The target was a PH domain-containing protein from Aphanomyces.

Target sequence: MHDSADSVKQGVLFKRGEGGFLKRKTWKRRYFQLCDAELRYYDTLNGVEKGKVLLSTDDFVEIMPKDCPKTGDSASTQWRLALHTPTRRFLLSASTEFDMYRWAEAIARAVETSPRKPSMHTTSPPSRMRATM

Starting binder sequence: MSEEARRKVERAIPKVREILKPRDIIVLGIKPFKVRDPDRGAQYYLLSHVRMKDPKSGEMIITNIYFNVDDVLAR

In silico complex, binder last:
Amino acid sequence: MHDSADSVKQGVLFKRGEGGFLKRKTWKRRYFQLCDAELRYYDTLNGVEKGKVLLSTDDFVEIMPKDCPKTGDSASTQWRLALHTPTRRFLLSASTEFDMYRWAEAIARAVETSPRKPSMHTTSPPSRMRATM
Amino acid sequence: MSEEARRKVERAIPKVREILKPRDIIVLGIKPFKVRDPDRGAQYYLLSHVRMKDPKSGEMIITNIYFNVDDVLAR
């Protein structure tokens, strides 16, 4: 059995930079794998898993969120997504408008077909502060 | 998916086919998906997987065309 062989979609997205590293305003390149309603991400293709999101039916994808920080010199783009779970909001940047919609569609479908009831989990604790009220 | 959203999607699909057919675009599949828009709330899109002639190269290509369901229905 090979989890990567069962991936629905995989590739590079930039993630807004908190997974416990560079705590502010930085878009970090991550390799993402979506498989069976689990979205995992790694620092590189063969690298360390930096986090995992167990998608449930209460999660949703927001396209082009208005509150995404702009990043001047990063390789991230304006083509933004937000993955919402009941406890977290993950900001992502795709390489093109087309890729943004492809990721949005893939994640939305995984959410819709997930066997999981809404359950809370937190990604690894970052060193940044969340100012969510 | 709510019954209202399902009905909207079902009405939008034939309109998408009507848009694509006169352009000689071959529909390989149409699938809905839901996203949230910060201004419009819940939105459904139709991902239309198609085969078409690239107008620049003349080659047949396979690609995706995205349609917002509410925009299609408002035409």

All structures and binding effects described here were predicted by computation, and none was measured.

Trial 1 made the substitutions K34R/Y66V in the starting binder, the first parent. Lys34, on the binder's first strand, only grazed target Ala108, while Tyr66, on the third strand, lay against Phe98 and Tyr101 of the target helix. Predicted affinity decreased, and the parent was kept. The variant could not be placed reliably on the target. A small valine would plausibly cover less of this aromatic surface than a tyrosine ring, although the effects of the two substitutions were not separated.

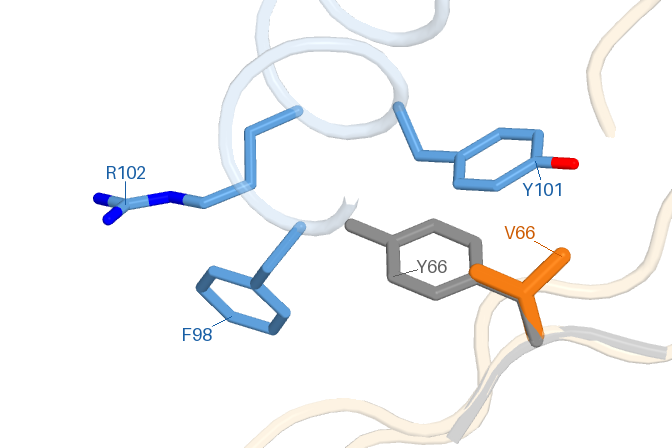
Y66V laid onto the parent's pose near target Phe98, Tyr101 and Arg102, with the old side chain gray, the new one orange and target residues blue. Only one of the repeated predictions is pictured each time, with dashes for its possible hydrogen bonds; the description keeps to bonds found in a majority of the models.

In trial 2, K31S replaced a first-strand lysine that rested against target Arg109, bringing like charges close together. The modelled interface improved greatly, and the variant became the parent. Ser31 formed a hydrogen bond to Arg109, and binder Tyr66 gained contact with target Arg102. The likely explanation was relief of electrostatic repulsion, with a neutral hydrogen-bond partner now beside the arginine.

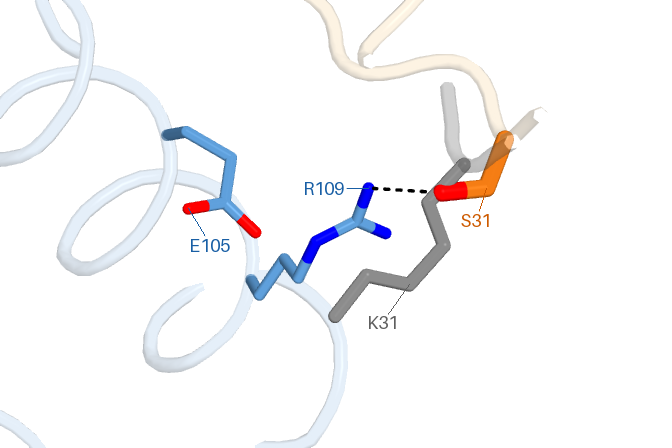
K31S beside target Glu105 and Arg109.

Trial 3 introduced R36H/R75L. Binder Arg36, on the first strand, lay across target Phe60 and Glu62, and its backbone was hydrogen-bonded to those of target Val61 and Ile63. Arg75, in a binder loop, had no lasting contact with the target. Predicted affinity increased, and both substitutions were carried forward. His36 kept the same packing and strand pairing, while Leu75 stayed out of the interface. A compact ring may have suited the surface of the target strand better than a long, flexible arginine, but the contacts themselves did not explain the gain.

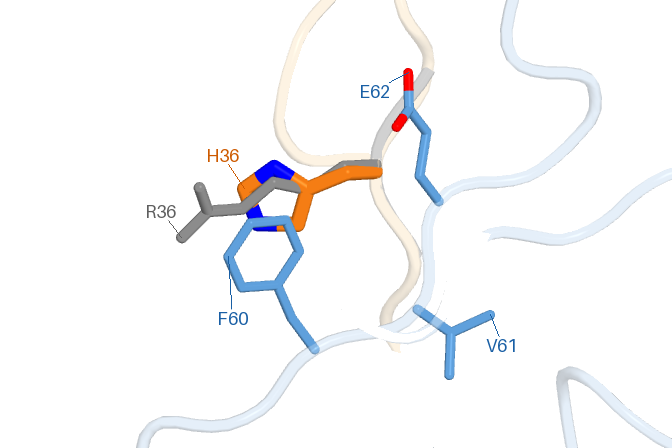
R36H with target Phe60, Val61 and Glu62.

Trial 4 applied H36R alone, replacing the histidine that lay on target Phe60 and Glu62 while leaving binder Leu75 in place. The variant was expected to be a weaker binder, so His36 stayed. Arginine again made the same side-chain and backbone contacts. This comparison isolated position 36 and suggested that histidine had contributed to the preceding gain.

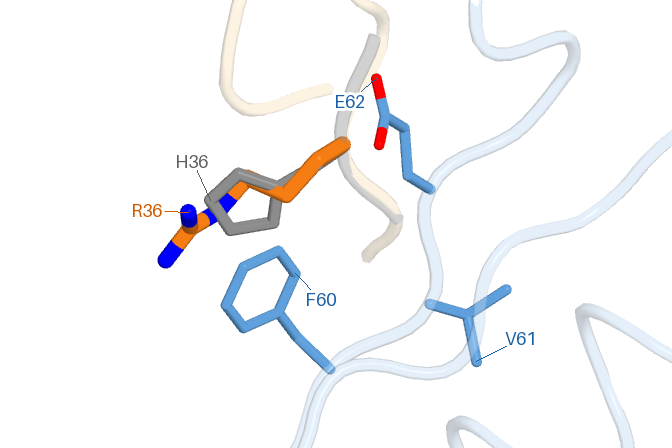
H36R with target Phe60, Val61 and Glu62.

The substitution in trial 5 was F33P, at a first-strand phenylalanine whose ring sat against Glu105 and Ala108 of the target helix. A large predicted loss followed, and the parent was retained. Pro33 made no persistent contact, and the binder adopted a different pose. Proline lacks both the aromatic surface and the backbone amide hydrogen of phenylalanine, so it may have disturbed the strand as well as the packing.

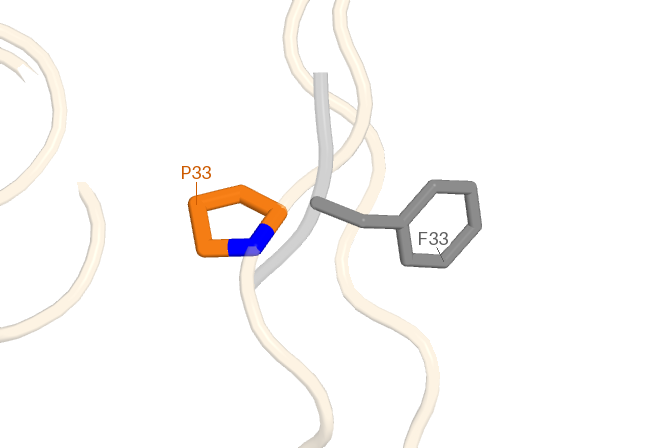
F33P, with the parent binder laid onto the variant's pose.

Trial 6 combined S31A/F33N, changing the serine that was hydrogen-bonded to target Arg109 and the ring that touched target Glu105 and Ala108. The modelled interface deteriorated sharply, and neither substitution was kept. No dependable binding arrangement emerged. Alanine has no hydroxyl, and asparagine offers little nonpolar surface, so either change could have loosened the hold on the target helix.

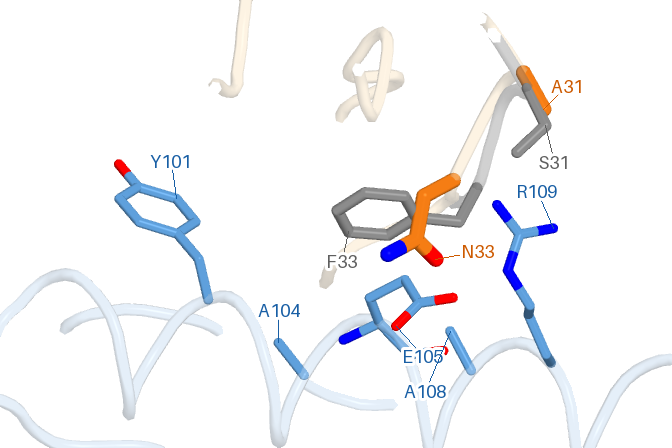
S31A/F33N laid onto the parent's pose near target Ala104, Glu105, Ala108 and Arg109.

In trial 7, V35A/Y66R altered binder Val35, which touched target Ile63, and binder Tyr66, which met target Phe98, Tyr101 and Arg102. This variant was expected to be a much weaker binder and was set aside. Its position on the target was uncertain. Shortening the valine probably reduced hydrophobic contact, and arginine would have put a positive charge near Arg102 in place of an aromatic ring. The share due to each remained unknown.

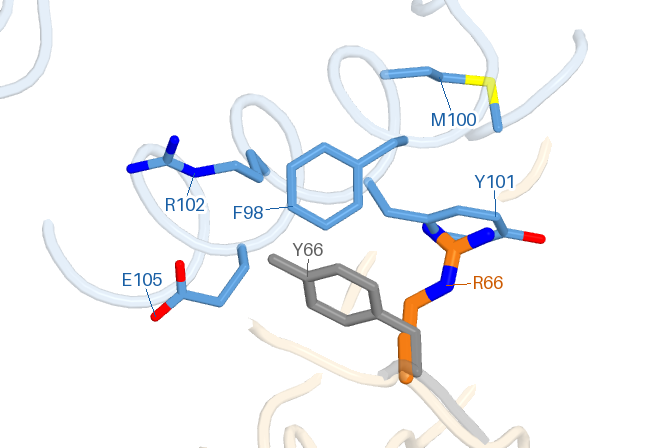
Y66R laid onto the parent's pose near target Phe98, Tyr101, Arg102 and Glu105.

Trial 8 tested D39L in a binder loop, where the aspartate formed a salt bridge with target Lys66. Predicted affinity decreased steeply, and Asp39 was retained. Leu39 still lay against the lysine but could not pair with its charge. Nonpolar contact thus appeared to be a poor replacement for an ion pair at this site.

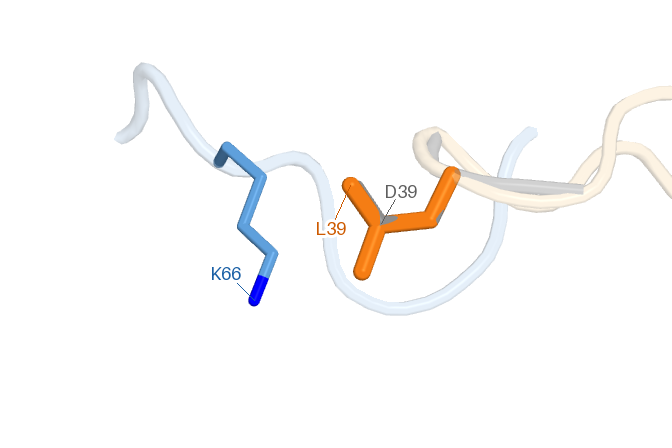
D39L beside target Lys66.

With N64T, trial 9 changed a third-strand asparagine that touched target Phe98. The result was a predicted loss, leaving the parent in place. Thr64 also touched Phe98, so the contacts gave no clear reason. The branched threonine may simply have fitted the space less well.

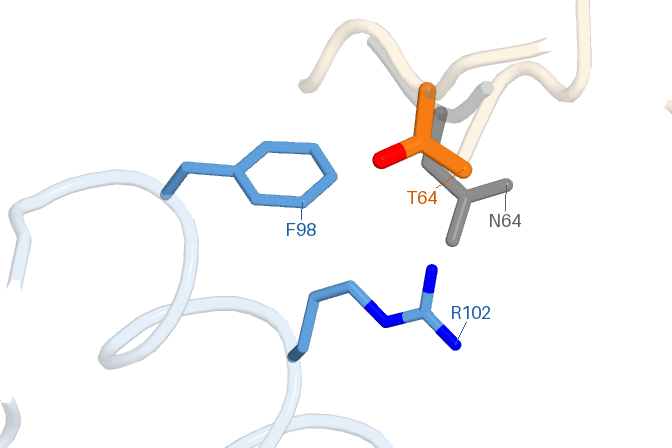
N64T near target Phe98 and Arg102.

Trial 10, S31T, added a methyl group to the binder side chain that was hydrogen-bonded to target Arg109. The modelled interface deteriorated markedly, and serine was kept. Thr31 preserved that bond, but the backbone of neighbouring binder Pro32 lost its own hydrogen bond to Arg109. Branching so close to the main chain may have shifted the local geometry, a cost that the shared hydroxyl would not prevent.

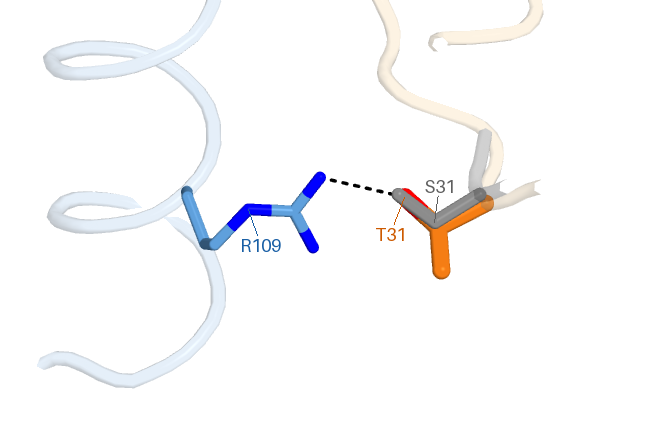
S31T beside target Arg109.

Trial 11 made Q43H/Y45F on the binder's second strand. Gln43 had no regular partner on the target, whereas Tyr45 lay against target Ile63 and Tyr101. The predicted loss was large, and the pair was dropped. His43 remained out of contact, Phe45 kept the tyrosine's neighbours, and binder Pro38 gained contact with target Pro65. These contacts did not account for the result, which could not be assigned to either substitution alone.

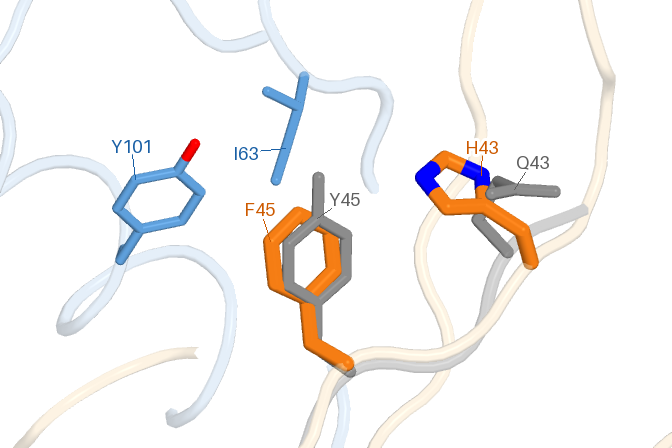
Q43H/Y45F with target Ile63 and Tyr101.

In trial 12, F33Y/N64E changed the binder ring that sat on target Glu105 and Ala108 and the asparagine beside target Phe98. Predicted affinity decreased greatly, and the parent stood. There was no trustworthy pose from which to read new contacts. The added hydroxyl might have been hard to accommodate against the helix, or Glu64 might have been repelled by target Glu105, but neither was tested separately.

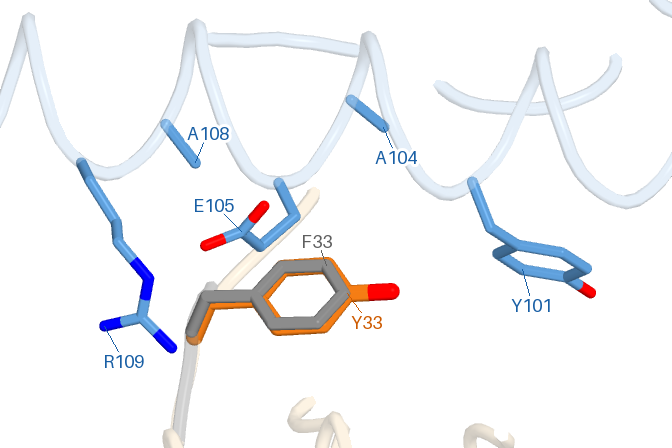
F33Y laid onto the parent's pose near target Tyr101, Ala104, Glu105 and Ala108.

Trial 13 introduced H36S/Y45L. Binder His36 had covered target Phe60 and Glu62 along the paired strands, and binder Tyr45 had touched target Ile63 and Tyr101. The variant was expected to be a far weaker binder and was not carried forward. Modelling left its placement unresolved. Both substitutions exchanged a flat ring for a smaller side chain, so reduced packing at either position was a reasonable inference.

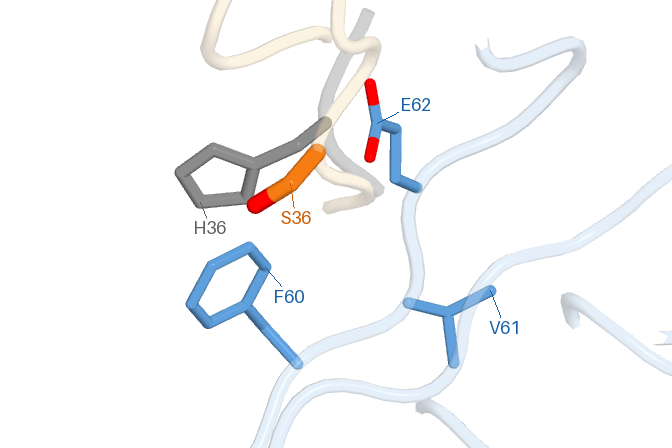
H36S laid onto the parent's pose near target Phe60, Val61 and Glu62.

Trial 14 made L47S, at a second-strand leucine that rested against target Glu105. There was a predicted gain, and this variant became the parent. Ser47 formed a hydrogen bond to Glu105, as did binder Tyr66. Binder Ser31 gained a backbone hydrogen bond to target Arg109 and binder Phe33 reached target Ala104, while binder Asn64 lost its packing against target Phe98. A hydroxyl probably suited the carboxylate better than a hydrocarbon did, and the smaller side chain may have let its neighbours settle closer to the helix.

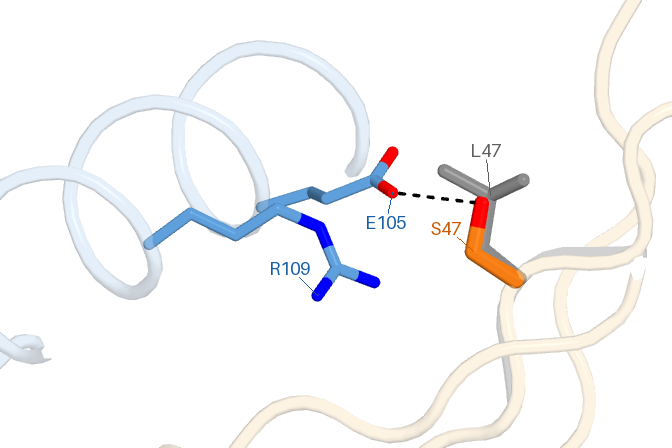
L47S near target Glu105 and Arg109.

In trial 15, F33R replaced the binder ring that now spanned target Ala104, Glu105 and Ala108. The modelled interface deteriorated, and Phe33 was retained. The binder took up another pose, in which Arg33 was hydrogen-bonded to the backbone of target Asp58 and lay against target Phe60. Despite the nearby glutamate, the original site seemed to favor a nonpolar ring, consistent with its alanine-lined surface.

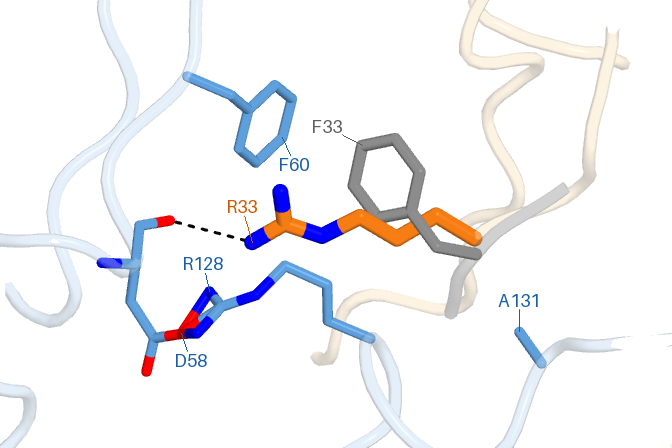
F33R near target Asp58, Phe60, Arg128 and Ala131, with the parent binder laid onto the variant's pose.

Trial 16 paired H36Y/Y45F, at the histidine lying on target Phe60 and Glu62 and the tyrosine touching target Tyr101. Predicted affinity was essentially unchanged, and the parent was kept. Both new rings preserved the earlier contacts, and the backbone pairing at position 36 persisted. Unless opposing effects cancelled, each position tolerated another aromatic residue. This cast some suspicion on Q43H in trial 11, although the parent had changed since then.

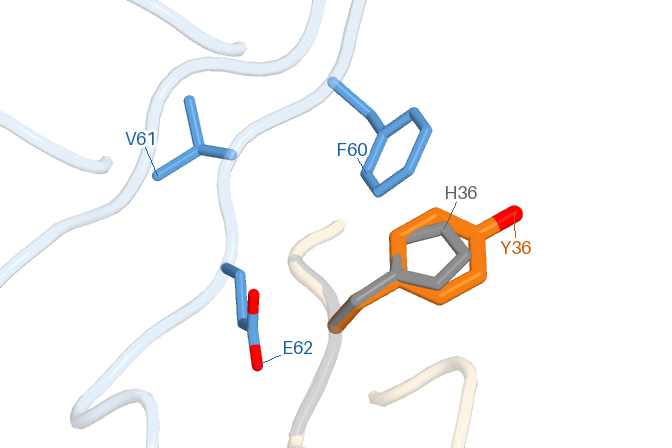
H36Y with target Phe60, Val61 and Glu62.

The substitutions in trial 17 were H36R/N64Y. Binder His36 lay on target Phe60 and Glu62, while binder Asn64 now only brushed target Phe98 and Glu105. There was no clear predicted gain or loss, and neither was adopted. Arg36 kept the histidine's contacts, and Tyr64 settled against target Phe98 and Arg102. Binder Tyr66 gained a hydrogen bond to Arg102, but binder Ser31 lost one to target Arg109. Because H36R alone had been unfavorable in an earlier parent, the added packing of Tyr64 may have offset a cost at position 36.

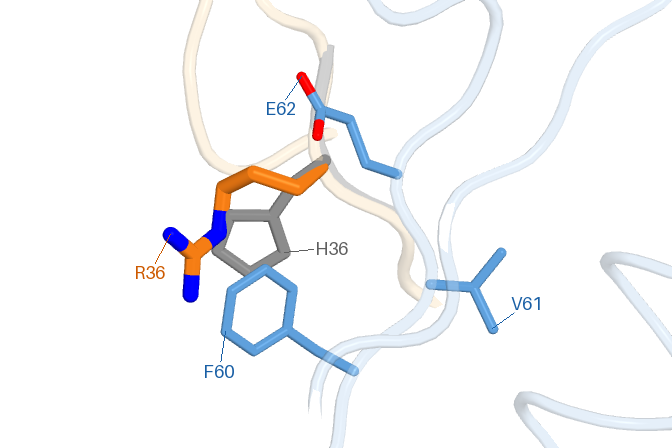
H36R beside target Phe60, Val61 and Glu62.

Trial 18 tested S31F, at the serine that engaged target Arg109 through side-chain and backbone hydrogen bonds. The variant was expected to bind about as well as the parent, which was retained. Phe31 kept only the backbone bond, and binder Asn64 regained its packing against target Phe98. The hydroxyl was therefore apparently dispensable in this setting, and bulk alone was unlikely to explain the earlier results at position 31. Lysine's charge and threonine's branching were the more plausible liabilities.

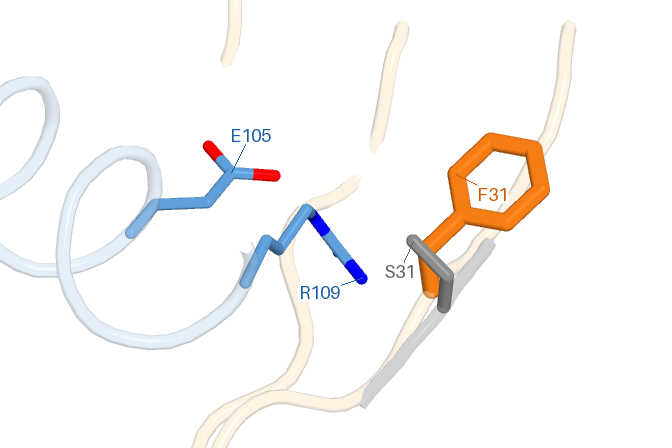
S31F near target Glu105 and Arg109.

The best design overall was the variant from trial 14, which carried K31S/R36H/L47S/R75L. Its interface was modelled with confidence, and it was expected to be a much stronger binder than the starting design.

Final binder sequence: MSEEARRKVERAIPKVREILKPRDIIVLGISPFKVHDPDRGAQYYLSSHVRMKDPKSGEMIITNIYFNVDDVLAL

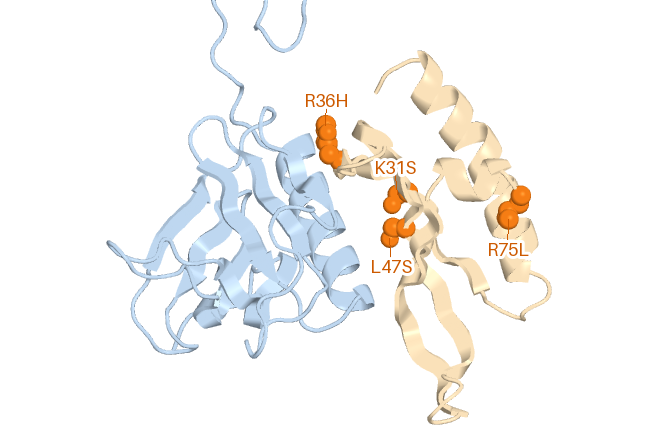
The final complex, with the target pale blue, the binder pale orange and the side chains that differ from the start shown as orange spheres.

Taken together, the predictions favored a binder whose first strand paired with the backbone of target Val61 and Ile63 while its sheet covered the nearby helix. Along the target strand, binder Val35 supplied nonpolar contact with Ile63, and position 36 did best with a ring over target Phe60 and Glu62, either histidine or apparently tyrosine. In the adjoining binder loop, Pro38 touched target Met64 and Lys66, and an acidic residue at position 39 was strongly favored over leucine opposite that lysine.

Against the helix, the predictions favored binder Phe33 over target Ala104, Glu105 and Ala108, an aromatic residue at position 45 beside target Tyr101, and binder Tyr66 across target Phe98, Tyr101 and Arg102, although positions 45 and 66 were varied only in combinations. The charged residues of the helix were best met by neutral partners: a small hydrogen-bond donor at binder position 47 for Glu105, and serine, or comparably phenylalanine, at position 31 for Arg109, with the backbone hydrogen bonds of positions 31 and 32 intact. The predictions argued against a positive charge or a threonine-like branch at position 31, proline or arginine at 33, loss of the charge at 39, and threonine at 64. They also disfavored every combination that removed the aromatic ring from position 33, 45 or 66.